The starting design was an 89-residue minibinder against a putative calpain-like protein from Trypanosomatidae, possibly a single domain of it. All structures and outcomes here were computed, with each effect judged from a predicted interface and none measured.

Target sequence: MGCGGSKTSTVEFINGQPTVQGDEIVKGFNEGNGLLFRIVKTRAGRWAYYNDTLDYDMHVKVTFSEDCRIKALGQTRLEKLESGESVATVVVKPCATELFIEGHVNGYKAKMDAIPITDGDRQ

Starting binder: NLLNEDARDNLIIELREHREPVDPDDPGLQRDLYELRFRRRGDDGDEDDDELLNMRAMEYVGPPGSEEANEALDEFMREARRIIERLLQ

Folding the sequences together gives this model.
């Protein structure tokens, strides 16, 4: 069933393993096995991202509605806009796991861009 | 610019869209899912062996039918223009 953004309790990772655990996993894309995975501890409201590809840098940008109460984790850049919304960004390298945010989340828009890695070394 | 024209003729862009409630028993929040896939058409007369170049996805979670949902989609599509420009160079 699940395609891009879908929840699933079982995922077969192909190229590595996330370095954190969660009780909810959301696929980023419909392609392949999901490629990018949001790993969530739902009680704490903690999000992490795991990139299960060898070929893509994953650029994640999430704009959280003003009634969210979140903090950045790890390498996440977090900026509060004049609108009251907060924008969090992170780049997840192939087979990397990045902590993202933690807190109380309500509405949001998440954008995920799979950008091919430059092939200069793969000729 | 011959290279740019050839790239344009072979670029395929596909949009997928799916909407679902966040909680099936409480329709107060909607999840809108959009995925754009950028592919390069394979050689002429060959198979359907197109190359997947880029992908981007958007997940909107918020009130159904909101202005915010519409604005999010508009921004998502506008940002795709920059990706197209890079793929055509």
């Amino acid at each position: 069933m699940g395609c891009g953004g879908s929840k699933t309790s079982t995922v077969e990772f192909i190229n590595g393993q996330p370095t954190v655990q969660g009780d909810e996993i959301v696929k980023g894309f419909n392609e392949g096995n999901g490629l990018l995975f949001r790993i969530v501890k739902t009680r704490a409201g903690r999000w992490a991202y795991y990139n299960d590809t060898l070929d893509y840098d994953m650029h994640v940008k999430v704009t959280f509605s003003e009634d969210c109460r979140i903090k950045a984790l790890g390498q996440t850049r977090l900026e509060k806009l004049e609108s009251g919304e907060s924008v969090a960004t992170v780049v997840v390298k192939p087979c990397a796991t990045e902590l993202f945010i933690e807190g109380h989340v309500n509405g949001y828009k998440a954008k995920m861009d799979a950008i091919p890695i430059t092939d200069g070394d793969r000729q | 610019n011959l290279l740019n024209e050839d790239a344009r003729d072979n670029l395929i862009i596909e949009l997928r869209e799916h909407r679902e409630p966040v909680d099936p028993d409480d329709p107060g929040l909607q999840r809108d899912l959009y995925e754009l896939r950028f592919r390069r058409r394979g050689d002429d007369g060959d198979e359907d062996d197109d190359e997947l170049l880029n992908m981007r996805a958007m997940e909107y979670v918020g009130p159904p039918g909101s202005e915010e949902a519409n604005e999010a989609l508009d921004e998502f599509m506008r940002e795709a223009r920059r990706i197209i420009e890079r793929l055509l160079q």

The binder's third strand paired with a target strand, making backbone hydrogen bonds from M55, A57, E59 and V61 to target A114, M112, A110 and Y108, respectively. On the second strand, binder E35 lay against target F29 and N30, and R37 formed a salt bridge with target E31. On the second helix, E75 and E79 met the target's K109 and K111. Each variant was compared with the parent sequence, the best design up to that point.

## Positions 31 and 55

The first variant changed R to V at position 31 and M to Q at position 55. R31 had grazed target G5 and Y108, while M55 lay against target F29, E31, L35 and A114. The variant ranked worse. V31 had no lasting contact, and Q55 kept the backbone bond but lost its packing against L35 and A114. A polar amide may suit this largely hydrophobic patch less well than methionine.

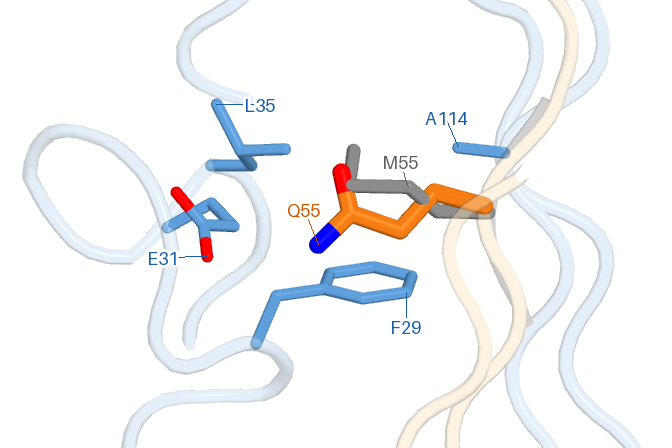
M to Q at position 55 near target F29, E31, L35 and A114, with the old side chain gray, the new one orange and target residues blue. Dashes in these pictures mark polar contacts in a single prediction; only those that persist from model to model count as bonds in the text.

## Positions 52 and 56

Two third-strand mutations followed: L to E at position 52 and R to H at position 56. L52 had brushed target Y56, and binder R56 had formed a salt bridge with target D113. The predicted effect was positive, and both were carried forward. H56 hydrogen-bonded to D113, while E52 stayed peripheral. Binder L53 and M55 gained contacts with target Y56, and A57 with target M112, suggesting a closer fit along the strand.

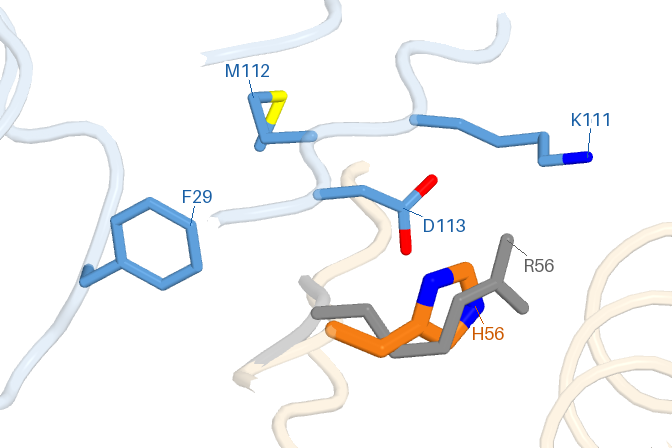
R to H at position 56, with target F29, K111, M112 and D113.

## Positions 35 and 52

E became A at position 35, and E became Y at position 52. E35 had rested on target F29 and N30, bonding to the N30 backbone, and E52 had skimmed target Y56 and P116. The ranking was essentially unchanged, and the parent sequence stayed. A35 lost those contacts and Y52 only grazed target Y56, so neither glutamate appeared essential.

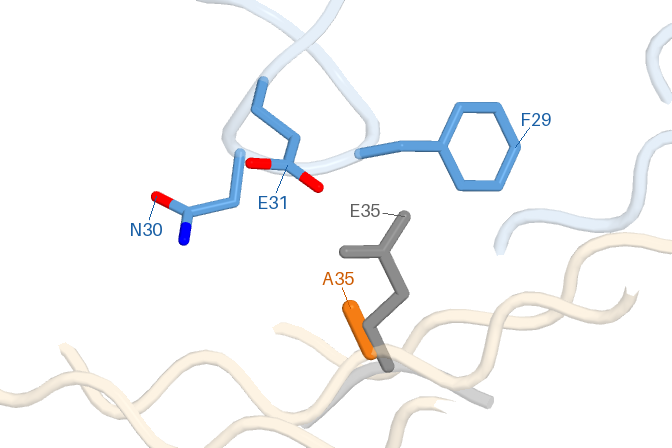
E to A at position 35, beside target F29, N30 and E31.

## Positions 29 and 54

This variant carried L to I at position 29 and N to Q at position 54. L29, in a loop, had no lasting target contact, while N54 lightly touched target A114, I115 and P116. It ranked better and became the parent sequence. Q54 hydrogen-bonded to target D113 and lay against I115, although binder L53 lost its bond to target Y56. Glutamine's extra reach is a plausible reason, but I29, still out of contact, may have contributed.

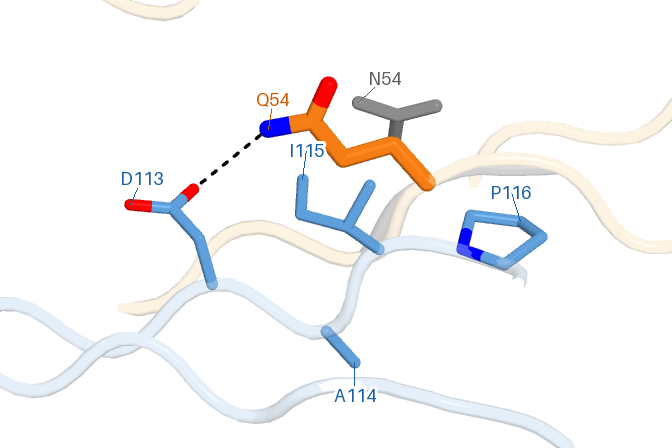
N to Q at position 54, with target D113, A114, I115 and P116.

## Positions 18 and 85

The mutations were H to S at position 18 and E to A at position 85, where neither residue had steadily touched the target. The predicted effect was neutral, and neither was kept. S18 only brushed target C3 and N30, and A85 stayed clear, consistent with positions outside the main interface.

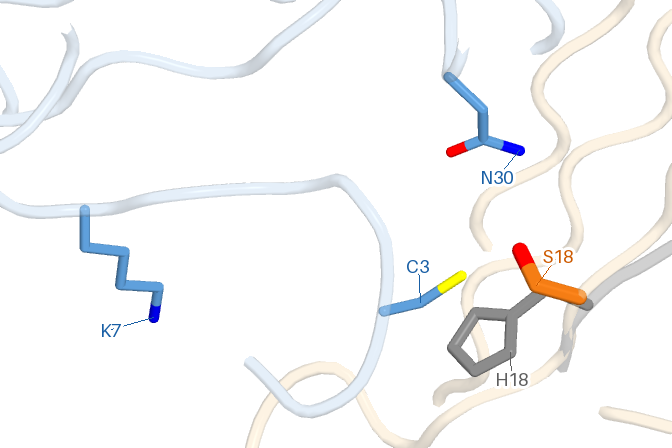
H to S at position 18, with target C3, K7 and N30.

## Positions 52 and 61

E reverted to L at position 52, alongside V to T at position 61. E52 had been peripheral, while V61 packed against target Y108 and paired with its backbone. The pair was predicted to weaken binding greatly. L52 rested on target Y56, and T61 still touched and hydrogen-bonded to Y108, but the backbone pairing there was gone, as were contacts from binder M55, H56 and A72. The end of the paired strand may have loosened.

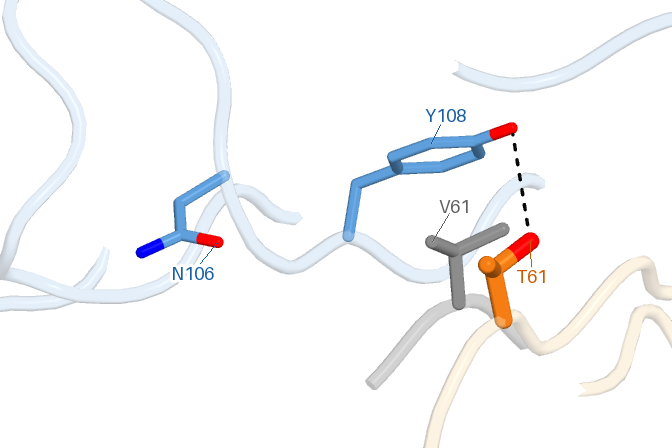
V to T at position 61, near target N106 and Y108.

## Positions 31 and 79

Here R became D at position 31 and E became Y at position 79. R31 had no steady contact in the parent sequence, and E79 lay against target K111. The variant ranked far worse. The binder shifted, neither new residue engaged the target, and binder E35, R37 and Q54 lost contacts. Removing an acid beside a lysine may have contributed.

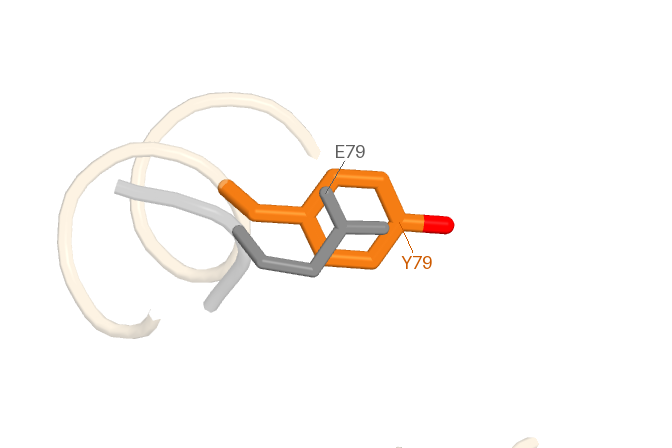
E to Y at position 79, with the old binder laid onto the new pose and no target residue close enough to draw.

## Positions 16 and 57

R to Q at position 16 came with A to W at position 57. R16 had formed a salt bridge with target E31, while A57 sat against target F29 and M112. The predicted effect was strongly negative. Q16 bonded to target N30 instead, and W57 kept the backbone pairing while also reaching target G28 and A110. Those extra contacts may have failed to offset the lost charge pair or crowding by the large ring.

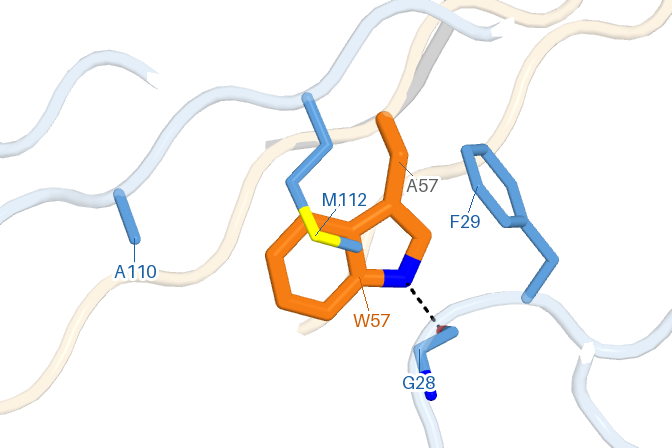
A to W at position 57, among target G28, F29, A110 and M112.

## Positions 58 and 75

This variant combined M to F at position 58 with E to S at position 75. M58 had lain against target K109 and K111, and E75 had formed a salt bridge with K109. It was predicted to destabilize the complex substantially. The binder adopted another pose, with neither new residue in steady contact. The lysines may be better served by a flexible side chain and an acid.

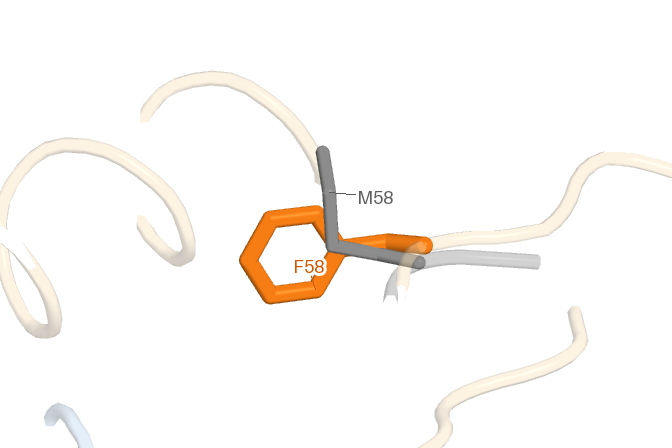
M to F at position 58, with the old binder laid onto the new pose and no target residue within drawing range.

## Positions 16 and 46

R changed to F at position 16, and D to N at position 46. R16 had paired with target E31, whereas D46 sat in a loop with no lasting contact. The ranking was much worse. In a different pose, F16 lay against target K111 and N46 remained free. Loss of the E31 salt bridge is a likely contributor.

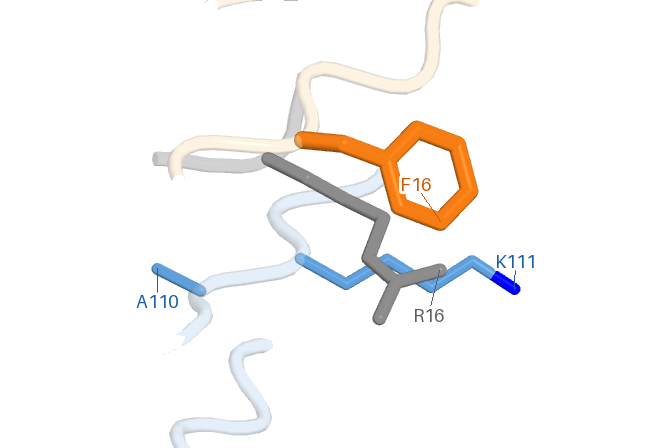
R to F at position 16, with target A110 and K111 and the old binder laid onto the new pose.

## Positions 54 and 61

Q to L at position 54 accompanied V to T at position 61. Q54 had contacted target D113 and I115, and V61 had held target Y108. Binding was predicted to weaken sharply. L54 still touched I115 but could not hydrogen-bond to D113, and T61 only grazed Y108. Both threonine variants lost the backbone pairing there, which suggests a preference for valine, though neither isolated it.

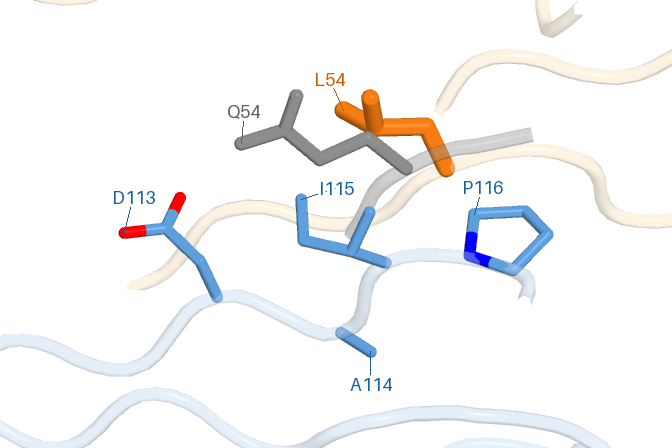
Q to L at position 54, with target D113, A114, I115 and P116.

## Positions 59 and 60

E became I at position 59, and Y became M at position 60. E59 had formed a salt bridge with target R38, a hydrogen bond with Y108 and a backbone bond with A110, while Y60 had skimmed target Y108 and K109. The variant ranked far worse. The pose changed, and neither new residue held the target. Isoleucine cannot make glutamate's polar side-chain contacts, which probably mattered.

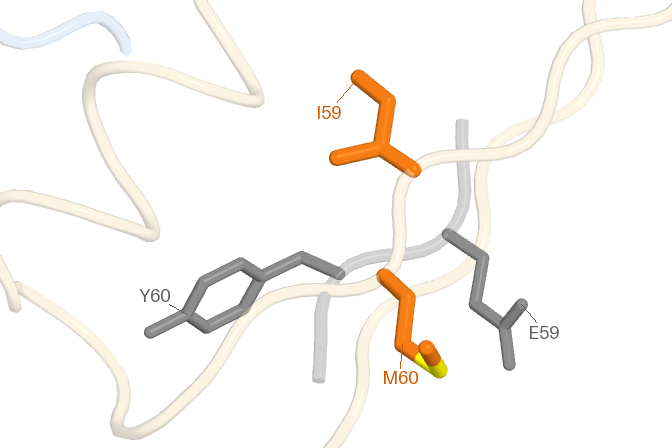
E to I at position 59 and Y to M at position 60, with the old binder laid onto the new pose and no target residue near enough to draw.

## Positions 16 and 57

The mutations were R to I at position 16, the partner of target E31, and A to L at position 57, which lay against target F29 and M112. The predicted effect was markedly negative. The binder sat differently, with I16 against target K109 and L57 out of steady contact. As with tryptophan, added bulk at 57 could not be separated from the loss of R16.

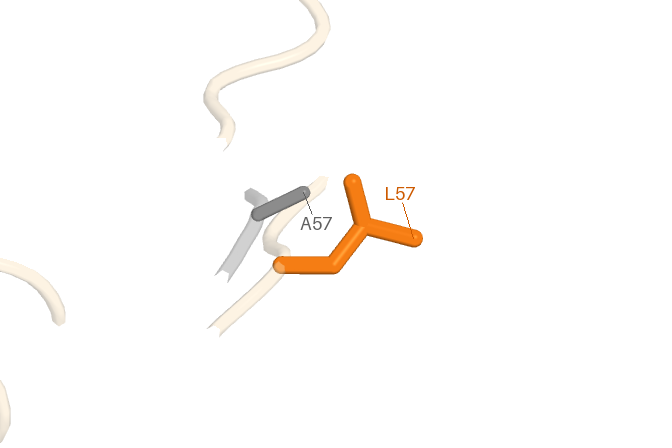
A to L at position 57, with the old binder laid onto the new pose and no target residue close enough to show.

## Positions 59 and 60

E to F at position 59 was paired with Y to R at position 60. E59 had engaged target R38, Y108 and A110, and Y60 had brushed target Y108 and K109. This ranked much worse. No reliable placement of the binder emerged, so contacts could not explain the result, though the acid facing R38 was again missing.

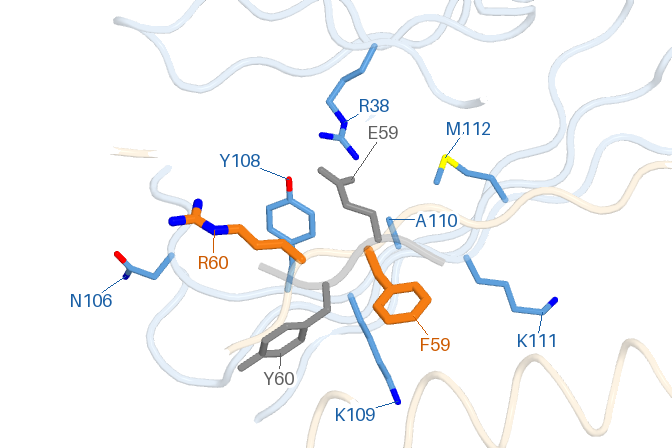
E to F at position 59 and Y to R at position 60, laid onto the earlier design's pose near target R38, Y108, K109 and A110.

## Positions 60 and 75

Y changed to F at position 60, and E to R at position 75. Y60 had only light contacts, while E75 paired with target K109. The complex was predicted to be greatly destabilized. The pose differed, and neither new residue kept a contact. Repulsion between arginine and the target lysine is a plausible cause.

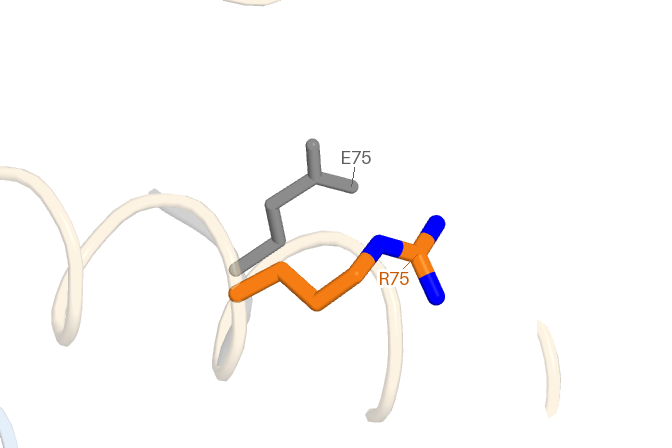
E to R at position 75, with the old binder laid onto the new pose and no target residue in drawing range.

## Positions 31 and 75

Two charges were reversed: R to E at position 31, which had no steady contact, and E to K at position 75, the partner of target K109. The ranking was far worse. Neither residue engaged the target in the resulting new pose. Serine, arginine and lysine at 75 all lacked the negative charge, suggesting that it helps position the binder.

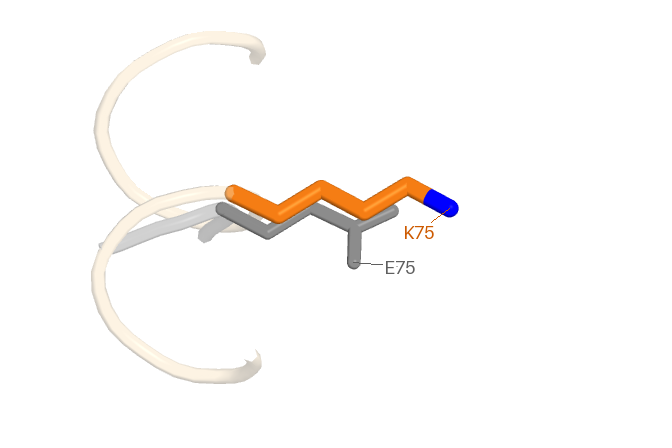
E to K at position 75, with the old binder laid onto the new pose and no target residue near enough to show.

## Positions 59 and 60

This variant had E to W at position 59 and Y to V at position 60. E59 had bonded to target R38, Y108 and A110, with Y60 lightly touching Y108 and K109. The predicted effect was strongly negative. The binder moved to another pose, leaving both positions without steady contact. E59's richer contacts make its loss the likelier cause, but Y60 always changed with it.

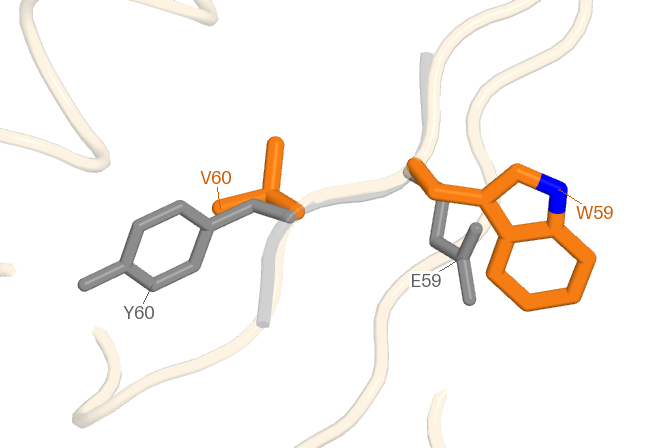
E to W at position 59 and Y to V at position 60, with the old binder laid onto the new pose and no target residue close enough to draw.

## Positions 72 and 79

On the second helix, A became I at position 72 and E became I at position 79. A72 had rested on target K109, and E79 on target K111. The pair was predicted to weaken binding considerably. Both isoleucines touched the same lysines, but the binder shifted and M58 lost K109. Extra bulk or the lost negative charge may explain this.

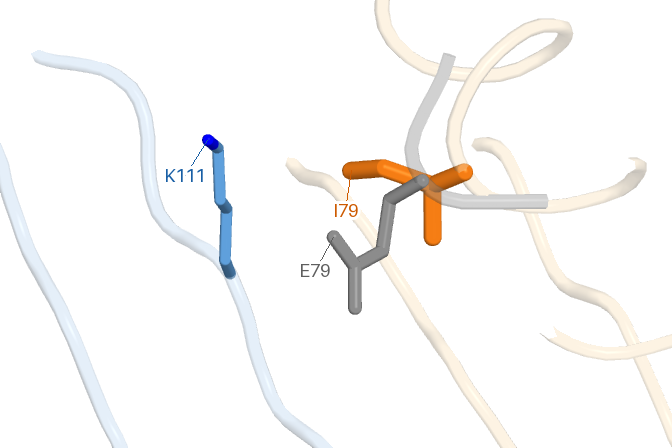
E to I at position 79, beside target K111.

## The final design

The best design carried L to I at position 29, L to E at 52, N to Q at 54 and R to H at 56. It ranked far better than the start, and its interface was predicted with confidence.

Final binder: NLLNEDARDNLIIELREHREPVDPDDPGIQRDLYELRFRRRGDDGDEDDDEELQMHAMEYVGPPGSEEANEALDEFMREARRIIERLLQ

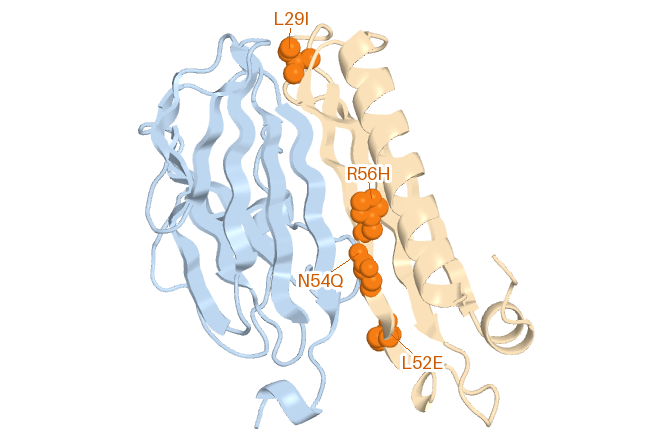
The whole final complex, with the target pale blue, the binder pale orange and side chains that differ from the start as orange spheres.

Mutations always came in pairs, so preferences at single positions are inferences. The predictions favored a binder strand paired with target Y108 to A114, with hydrophobic M55, small A57 and nonpolar V61 along it, and hydrogen-bonding Q54 and H56 facing target D113. They also favored complementary charges: binder R16 and R37 by target E31, E59 by target R38, and E75 and E79 by target K109 and K111, with flexible M58 and small A72 alongside. Binder positions 18, 35 and 85 appeared tolerant. The predictions argued against removing or reversing the charges at 16, 59, 75 and 79, adding bulk at 57, 58 or 72, and placing polar side chains at 55 or 61.